# Shaping a minibinder for an SDR family oxidoreductase

A lone tyrosine sits among the largely hydrophobic side chains of one helix in this site, beside a β-strand whose backbone is available for pairing. The target is an SDR family oxidoreductase from Chitinophagaceae, and the binder is a 63-residue minibinder that meets it mainly through its third strand and first helix.

Target sequence: MILAPDILPNMLEQKSGVIIHISTTSSQFPIWESTMAYSTAKSALNTYSKALATEVASKGIRVVTVSPGLTKTEAMVAFLGGYAKQANITVEEMTQKLFERVGSVPLGRMANPEETAELVYFLVSPAASYITGANLVIDGGNFPVVN

Starting binder: MSYVEIEEEKDEVTLRIYRDKDLKHPIVIINSYNKEIIEAFLKLIPVIVKKDDDIYPSFKLKQ

All structures and effects here come from comparing computed models of the interface, and none is measured. Each design is made from and compared with the reference, the best binder so far, beginning with the starting sequence. Target residues are labelled as such, and all others belong to the binder.

## 1. His25Tyr/Ile30Ala

Loop residue His25 rests against target Asn10 and Gln14, and Ile30, on strand 3, against target Ile20, Ile22 and Val120. Is this pair predicted to be affinity-enhancing, affinity-reducing or affinity-neutral?

Prediction: Affinity-reducing. Tyr25 adds target Glu13, but Ala30 only grazes target Ile20. Lost hydrophobic packing is a plausible cost, though either mutation could contribute.

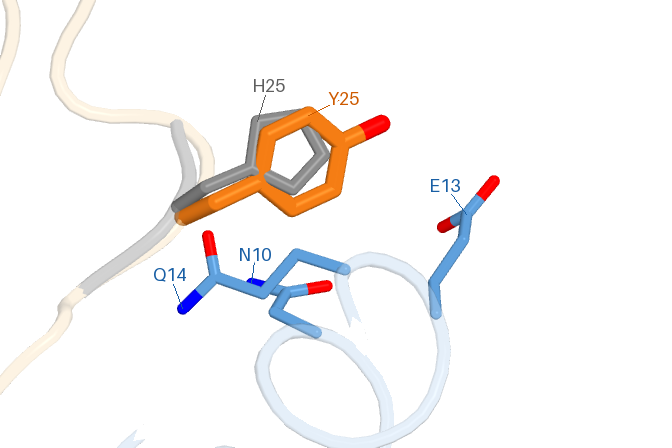
His25Tyr, with the old side chain in gray, the new in orange, and target Asn10, Glu13 and Gln14 in blue. Throughout, dashed lines are the polar contacts of just the one model drawn; a bond that most other predictions lack is treated as absent in the text.

## 2. Tyr33Trp/Phe41Leu

Loop residue Tyr33 hydrogen-bonds to the backbone of target Met1 and touches target Thr24. On the helix, Phe41 meets target Val120, Tyr121 and Val124. Would these mutations be a gain or a loss for modelled binding?

Prediction: Neither one. Trp33 brushes target Ile22, Ser23 and Thr24, while Leu41 gives up target Val124. Both remain hydrophobic, which may preserve enough packing.

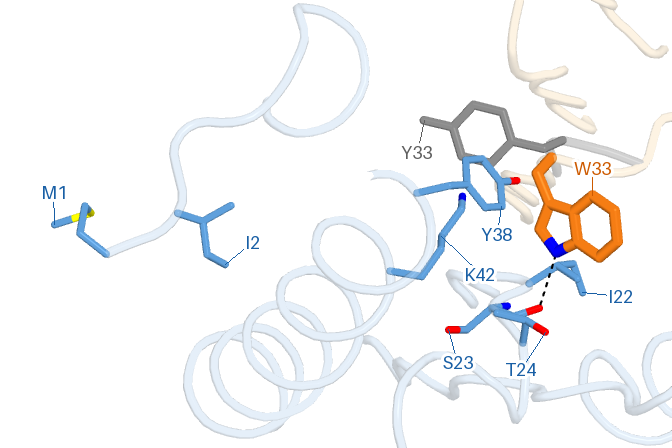
Tyr33Trp near target Met1, Ile22, Ser23 and Thr24.

## 3. Ile29Arg/Ile30Leu

On strand 3, Ile29 contacts target Ile7 and Met11 and pairs with the backbone of target Val18 and Ile20. Ile30 covers target Ile20, Ile22 and Val120. Is the computed effect on affinity positive, negative or null?

Prediction: Strongly negative. Leu30 keeps the same partners, and the backbone pairing survives, but Arg29 loses target Met11. A charge in hydrophobic surroundings is a likely cause, although leucine's different shape may also matter.

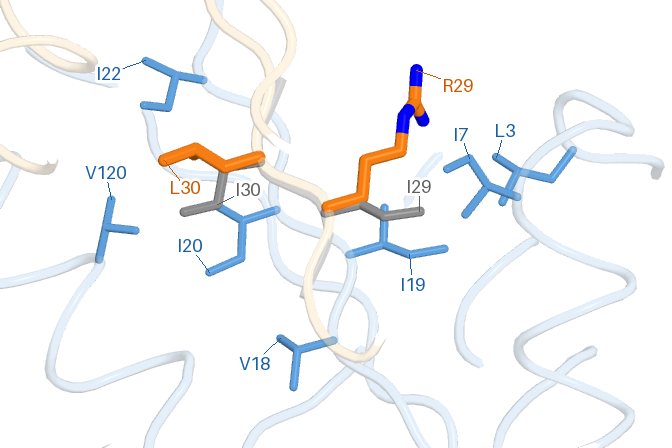
Ile29Arg/Ile30Leu with target Ile7, Val18, Ile20, Ile22 and Val120.

## 4. Lys35Arg

Lys35, on the helix, has no lasting contact with the target. Is arginine expected to enhance affinity, reduce it or be neutral?

Prediction: Affinity-neutral. Arg35 finds no steady partner either, and Glu36 loses its packing against target Glu74. Keeping the same charge outside the interface probably changes little.

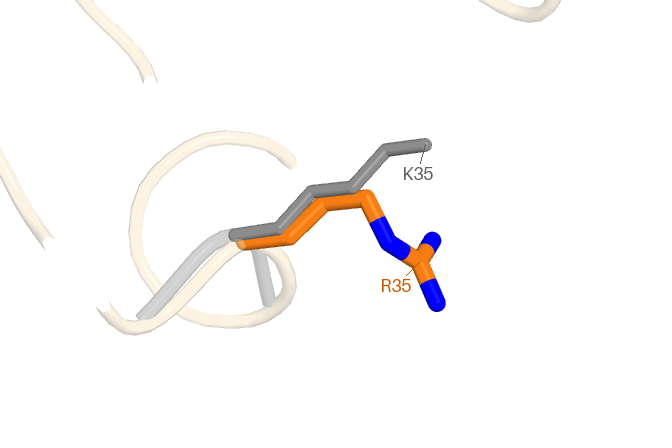
Lys35Arg, with no target residue near enough to draw.

## 5. Val28Gln/Asn34Pro

Val28, on strand 3, sits against target Val124, and loop residue Asn34 skims target Thr71 and Thr73. Would this pair be a gain or a loss for predicted binding?

Prediction: A loss. Pro34 meets target Thr24 and Thr73, but Gln28 only brushes target Val18. The binder shifts, and Ile30 leaves target Ile22. Either the polar glutamine or the rigid proline could disturb the fit.

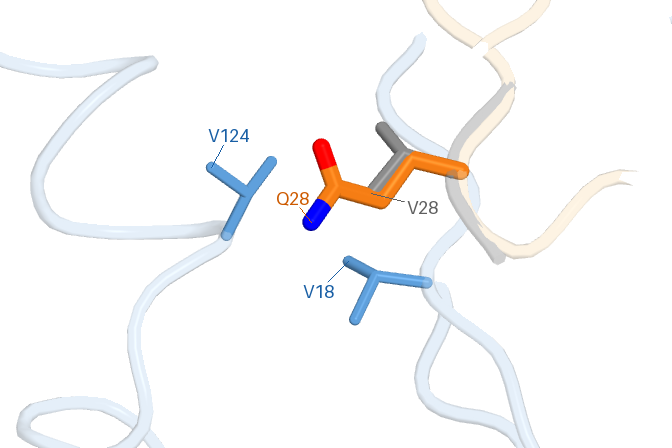
Val28Gln beside target Val18 and Val124.

## 6. Asn34Ser

Asn34, in light contact with target Thr71 and Thr73, now changes alone. Is the modelled effect on affinity positive, negative or null?

Prediction: Positive, and this design becomes the reference. Ser34 only grazes target Thr73, but Asn31 gains packing with target His21, and Tyr33 with target Ile22. The smaller loop residue may let its neighbours settle closer.

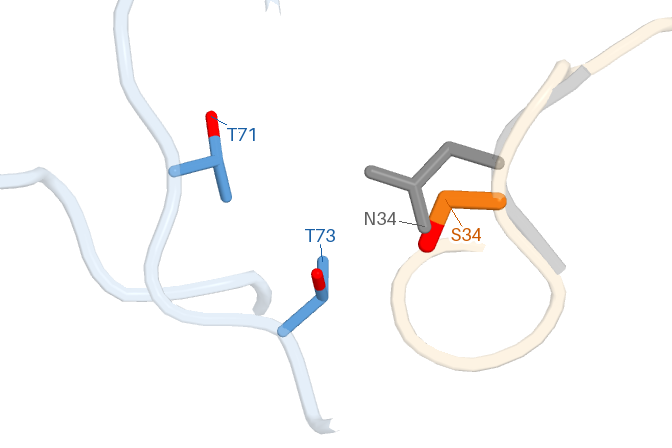
Asn34Ser beside target Thr71 and Thr73.

## 7. Glu12Val/Leu44His

Glu12, on strand 2, just reaches target Met1. Leu44, on the helix, lies across target Ala117, Glu118 and Tyr121. How would you categorise the predicted effect: affinity-enhancing, affinity-reducing or affinity-neutral?

Prediction: Affinity-reducing. Val12 has no stable contact, and His44 merely skims target Glu118 and Tyr121. The more polar histidine probably covers this patch poorly, but its effect is not isolated.

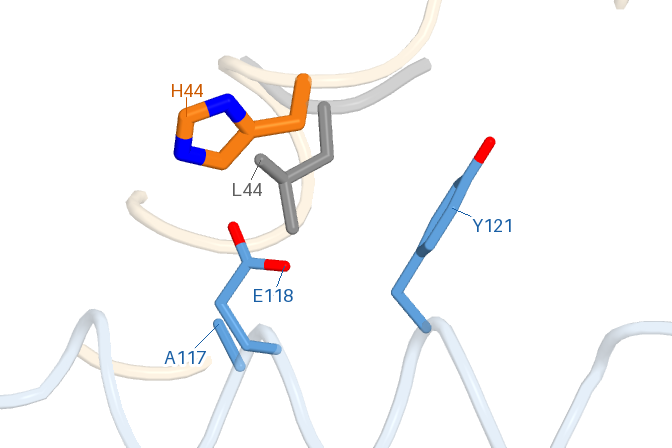
Leu44His with target Ala117, Glu118 and Tyr121.

## 8. Asn31Glu

Asn31, on strand 3, pairs with the backbone of target Ile20 and Ile22. It also touches target Ile2 and His21, hydrogen-bonding to the latter. Would glutamate be a gain or a loss for computed binding?

Prediction: Neither one. Glu31 drops target Ile2 and still touches target His21, without the hydrogen bond. The backbone pairing persists and may be what matters most here.

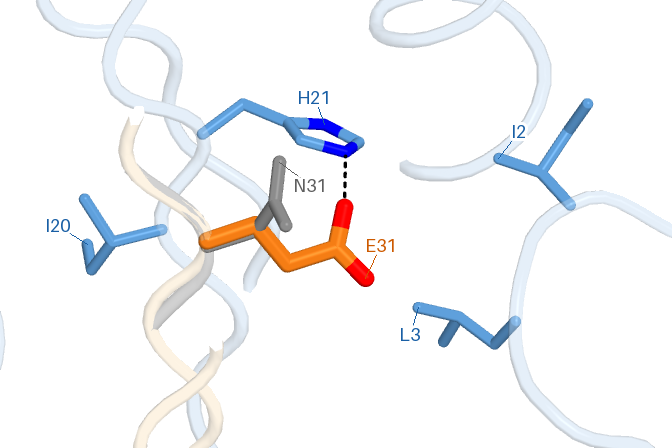
Asn31Glu among target Ile2, Leu3, Ile20 and His21.

## 9. Ile30Phe

Ile30 occupies the hydrophobic patch formed by target Ile20, Ile22 and Val120. Is the expected effect of phenylalanine on affinity positive, negative or null?

Prediction: Negative. Phe30 keeps those partners, but Asn31 loses its hydrogen bond and packing with target His21, and Tyr33 leaves target Ser23. The bulky ring may nudge the adjoining strand out of place.

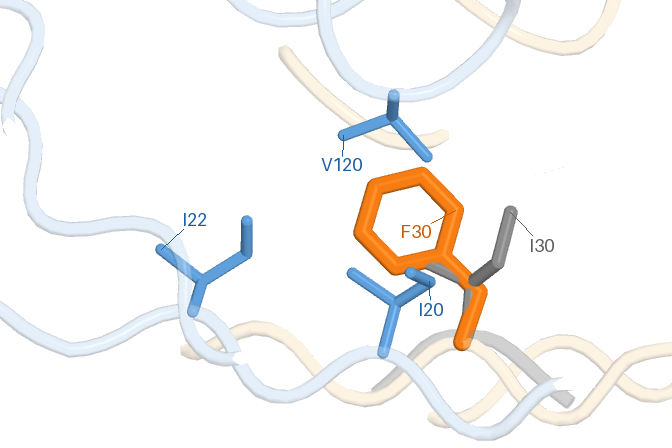
Ile30Phe with target Ile20, Ile22 and Val120.

## 10. Glu36Phe/Phe41Tyr

On the helix, Glu36 contacts target Thr73, Glu74 and Pro113, hydrogen-bonding to that glutamate's backbone despite their like charges. Phe41 meets target Val120, Tyr121 and Val124. Is the pair affinity-enhancing, affinity-reducing or affinity-neutral as modelled?

Prediction: Affinity-reducing. Phe36 touches target Thr73 and Ala75 but lacks the hydrogen bond, Tyr41 loses target Val124, and Asn31 leaves target His21. Together these losses may outweigh any relief from charge repulsion.

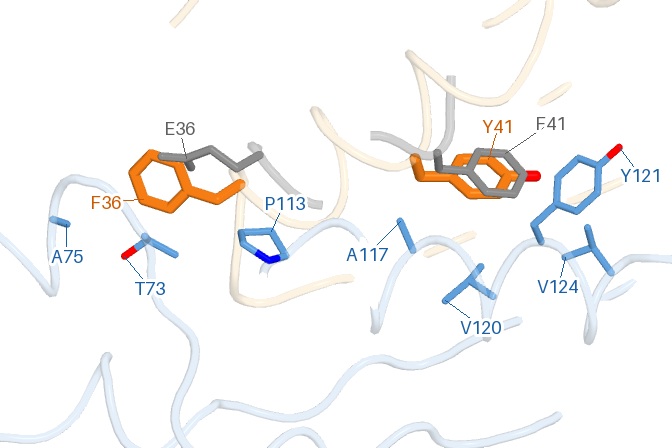
Glu36Phe/Phe41Tyr with target Thr73, Ala75, Pro113, Val120, Tyr121 and Val124.

## 11. Asn31Glu/Ile48Glu

Asn31 pairs with the target strand and hydrogen-bonds to target His21, while Ile48, on strand 4, has no regular target partner. Would these glutamates be a gain or a loss for predicted binding?

Prediction: Neither one. Glu31 again preserves the backbone pairing, and Glu48 stays outside the interface, which probably explains the tolerance.

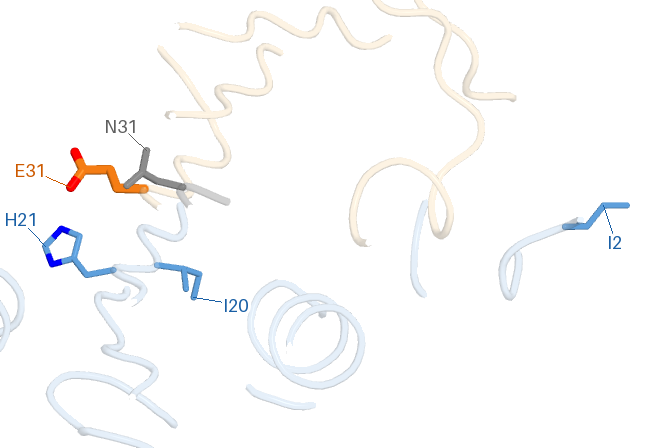
Asn31Glu beside target Ile2, Ile20 and His21.

## 12. Ile27Glu/Glu36Asp

Ile27, on strand 3, bonds backbone to backbone with target Val18. Glu36 lies against target Thr73, Glu74 and Pro113. Is the computed effect on affinity positive, negative or null?

Prediction: Positive, so both mutations join Ser34 in the reference. Glu27 keeps the backbone bond. Asp36 stops packing against target Glu74 but retains the hydrogen bond to it, with the like charges still close. Pro26 gains target Asn10. A shorter acid may fit better, but the contacts neither clearly explain the improvement nor assign it to one mutation.

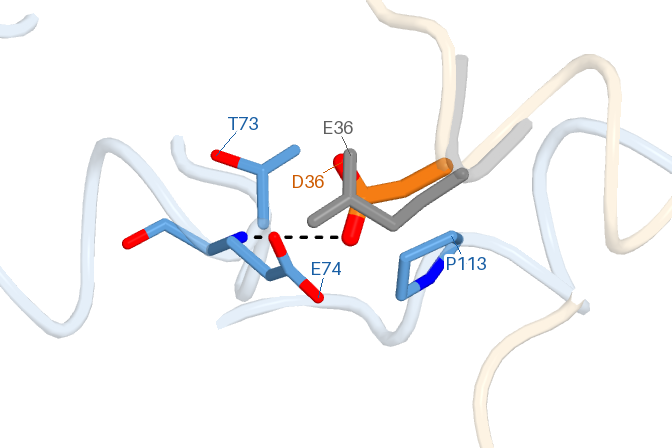
Glu36Asp with target Thr73, Glu74 and Pro113.

## 13. Tyr33Asp/Ile45Phe

Tyr33 now lies along target Ile22, Ser23 and Thr24, with a backbone hydrogen bond to the first. Loop residue Ile45 touches target Tyr121. Is this pair predicted to enhance affinity, reduce it or be neutral?

Prediction: Affinity-reducing. Phe45 keeps its partner, while Asp33 switches to a hydrogen bond with target Tyr38 and a salt bridge with target Lys42. Ile30 and Ile37 both lose target Ile22. The new polar contacts apparently fail to repay the lost packing, though Phe45 may share responsibility.

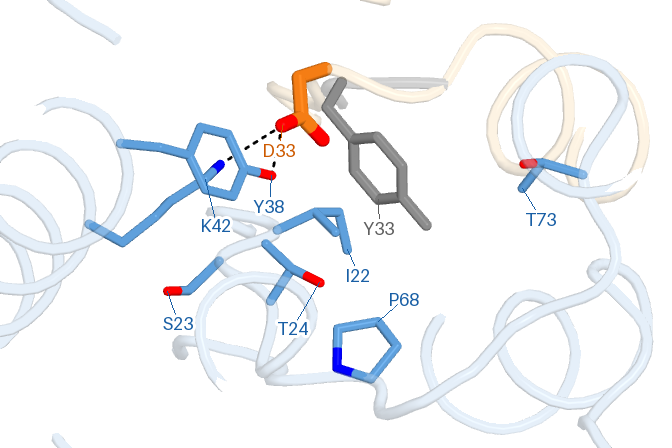
Tyr33Asp among target Ile22, Ser23, Thr24, Tyr38 and Lys42.

## 14. Pro26Ser/Leu44Phe

Loop residue Pro26 nestles against target Asn10 and Met11, and its backbone hydrogen-bonds to target Gln14. Leu44 spans target Ala117, Glu118 and Tyr121. Would the pair be a gain or a loss for modelled binding?

Prediction: A large loss. Ser26 retains only the hydrogen bond, and Phe44 misses target Tyr121. Thinner packing in two separate places, perhaps with a looser loop, is the likely cause.

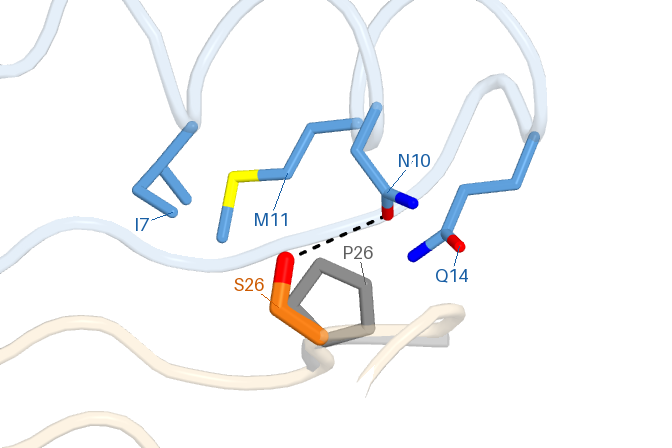
Pro26Ser with target Ile7, Asn10, Met11 and Gln14.

## 15. His25Tyr

In the current reference, His25 makes only glancing contact with target Gln14. Is the expected effect of tyrosine alone on affinity positive, negative or null?

Prediction: Negative. Tyr25 presses against target Asn10 and Gln14 and hydrogen-bonds to target Glu13. However, Lys24 loses its backbone bond to target Asn10, and Pro26 leaves target Asn10 and Met11. The larger ring seems to gain contacts at its neighbours' expense, and it may also have hurt design 1.

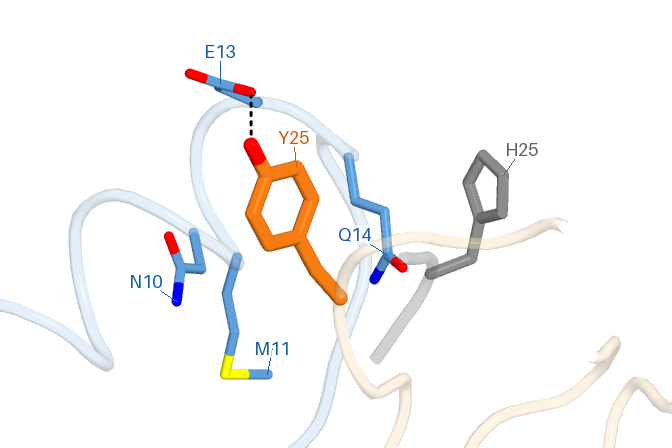
His25Tyr with target Asn10, Met11, Glu13 and Gln14.

## 16. Val28Asp/Ile30Phe

On the same face of strand 3, Val28 meets target Val124, and Ile30 meets target Ile20, Ile22 and Val120. Is the predicted effect affinity-enhancing, affinity-reducing or affinity-neutral?

Prediction: Strongly affinity-reducing. The binder cannot be placed reliably, so its contacts are unknown. Phe30 is already unfavorable in design 9, and a charge on this hydrophobic face plausibly adds to the cost.

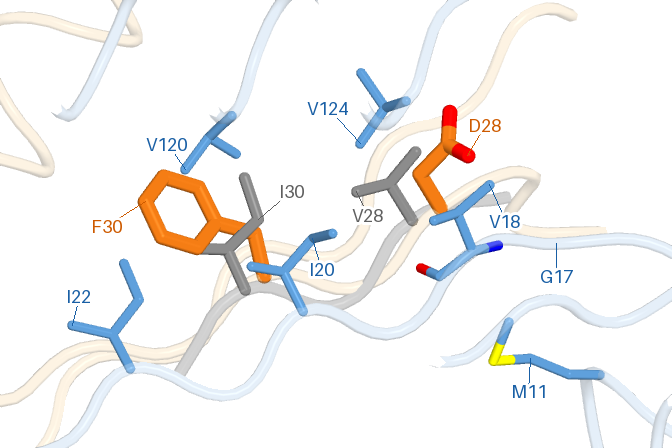
Val28Asp/Ile30Phe with target Val18, Ile20, Ile22, Val120 and Val124.

## The resulting binder

Design 12 is the best overall. It carries Ile27Glu/Asn34Ser/Glu36Asp, has a confidently modelled interface, and is predicted to bind better than the starting binder.

Final sequence: MSYVEIEEEKDEVTLRIYRDKDLKHPEVIINSYSKDIIEAFLKLIPVIVKKDDDIYPSFKLKQ

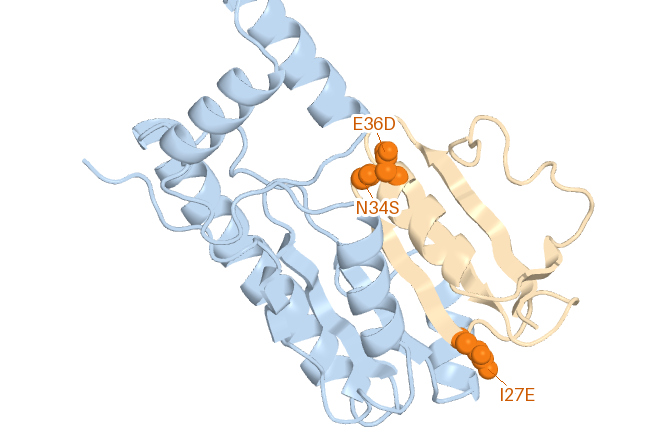
The whole final complex, with the target in pale blue, the binder in pale orange and the Ile27Glu/Asn34Ser/Glu36Asp side chains as orange spheres.

## What this target wants

The predictions favor a binder strand whose positions 27, 29 and 31 pair with the backbone of target Val18, Ile20 and Ile22. Positions 27 and 31 accept glutamate. Between them, the preferred side chains are the β-branched, hydrophobic Val28, Ile29 and Ile30.

Along the target helix bearing Tyr121, the models favor nonpolar cover from the binder's Ile37, Ala40, Phe41, Leu44 and Ile45, with leucine apparently tolerated at 41. At the edges they favor His25 and Pro26, an aromatic residue at 33, a small serine at 34, and an acid at 36 that reaches the backbone of target Glu74. Aspartate's advantage there is seen only together with Glu27.

The predictions argue against phenylalanine at 30 and tyrosine at 25. Paired mutations also caution, less directly, against alanine at 30 and polar or charged replacements at 26, 28, 29, 33 and 44. A new contact is not expected to help if it displaces the packing around it.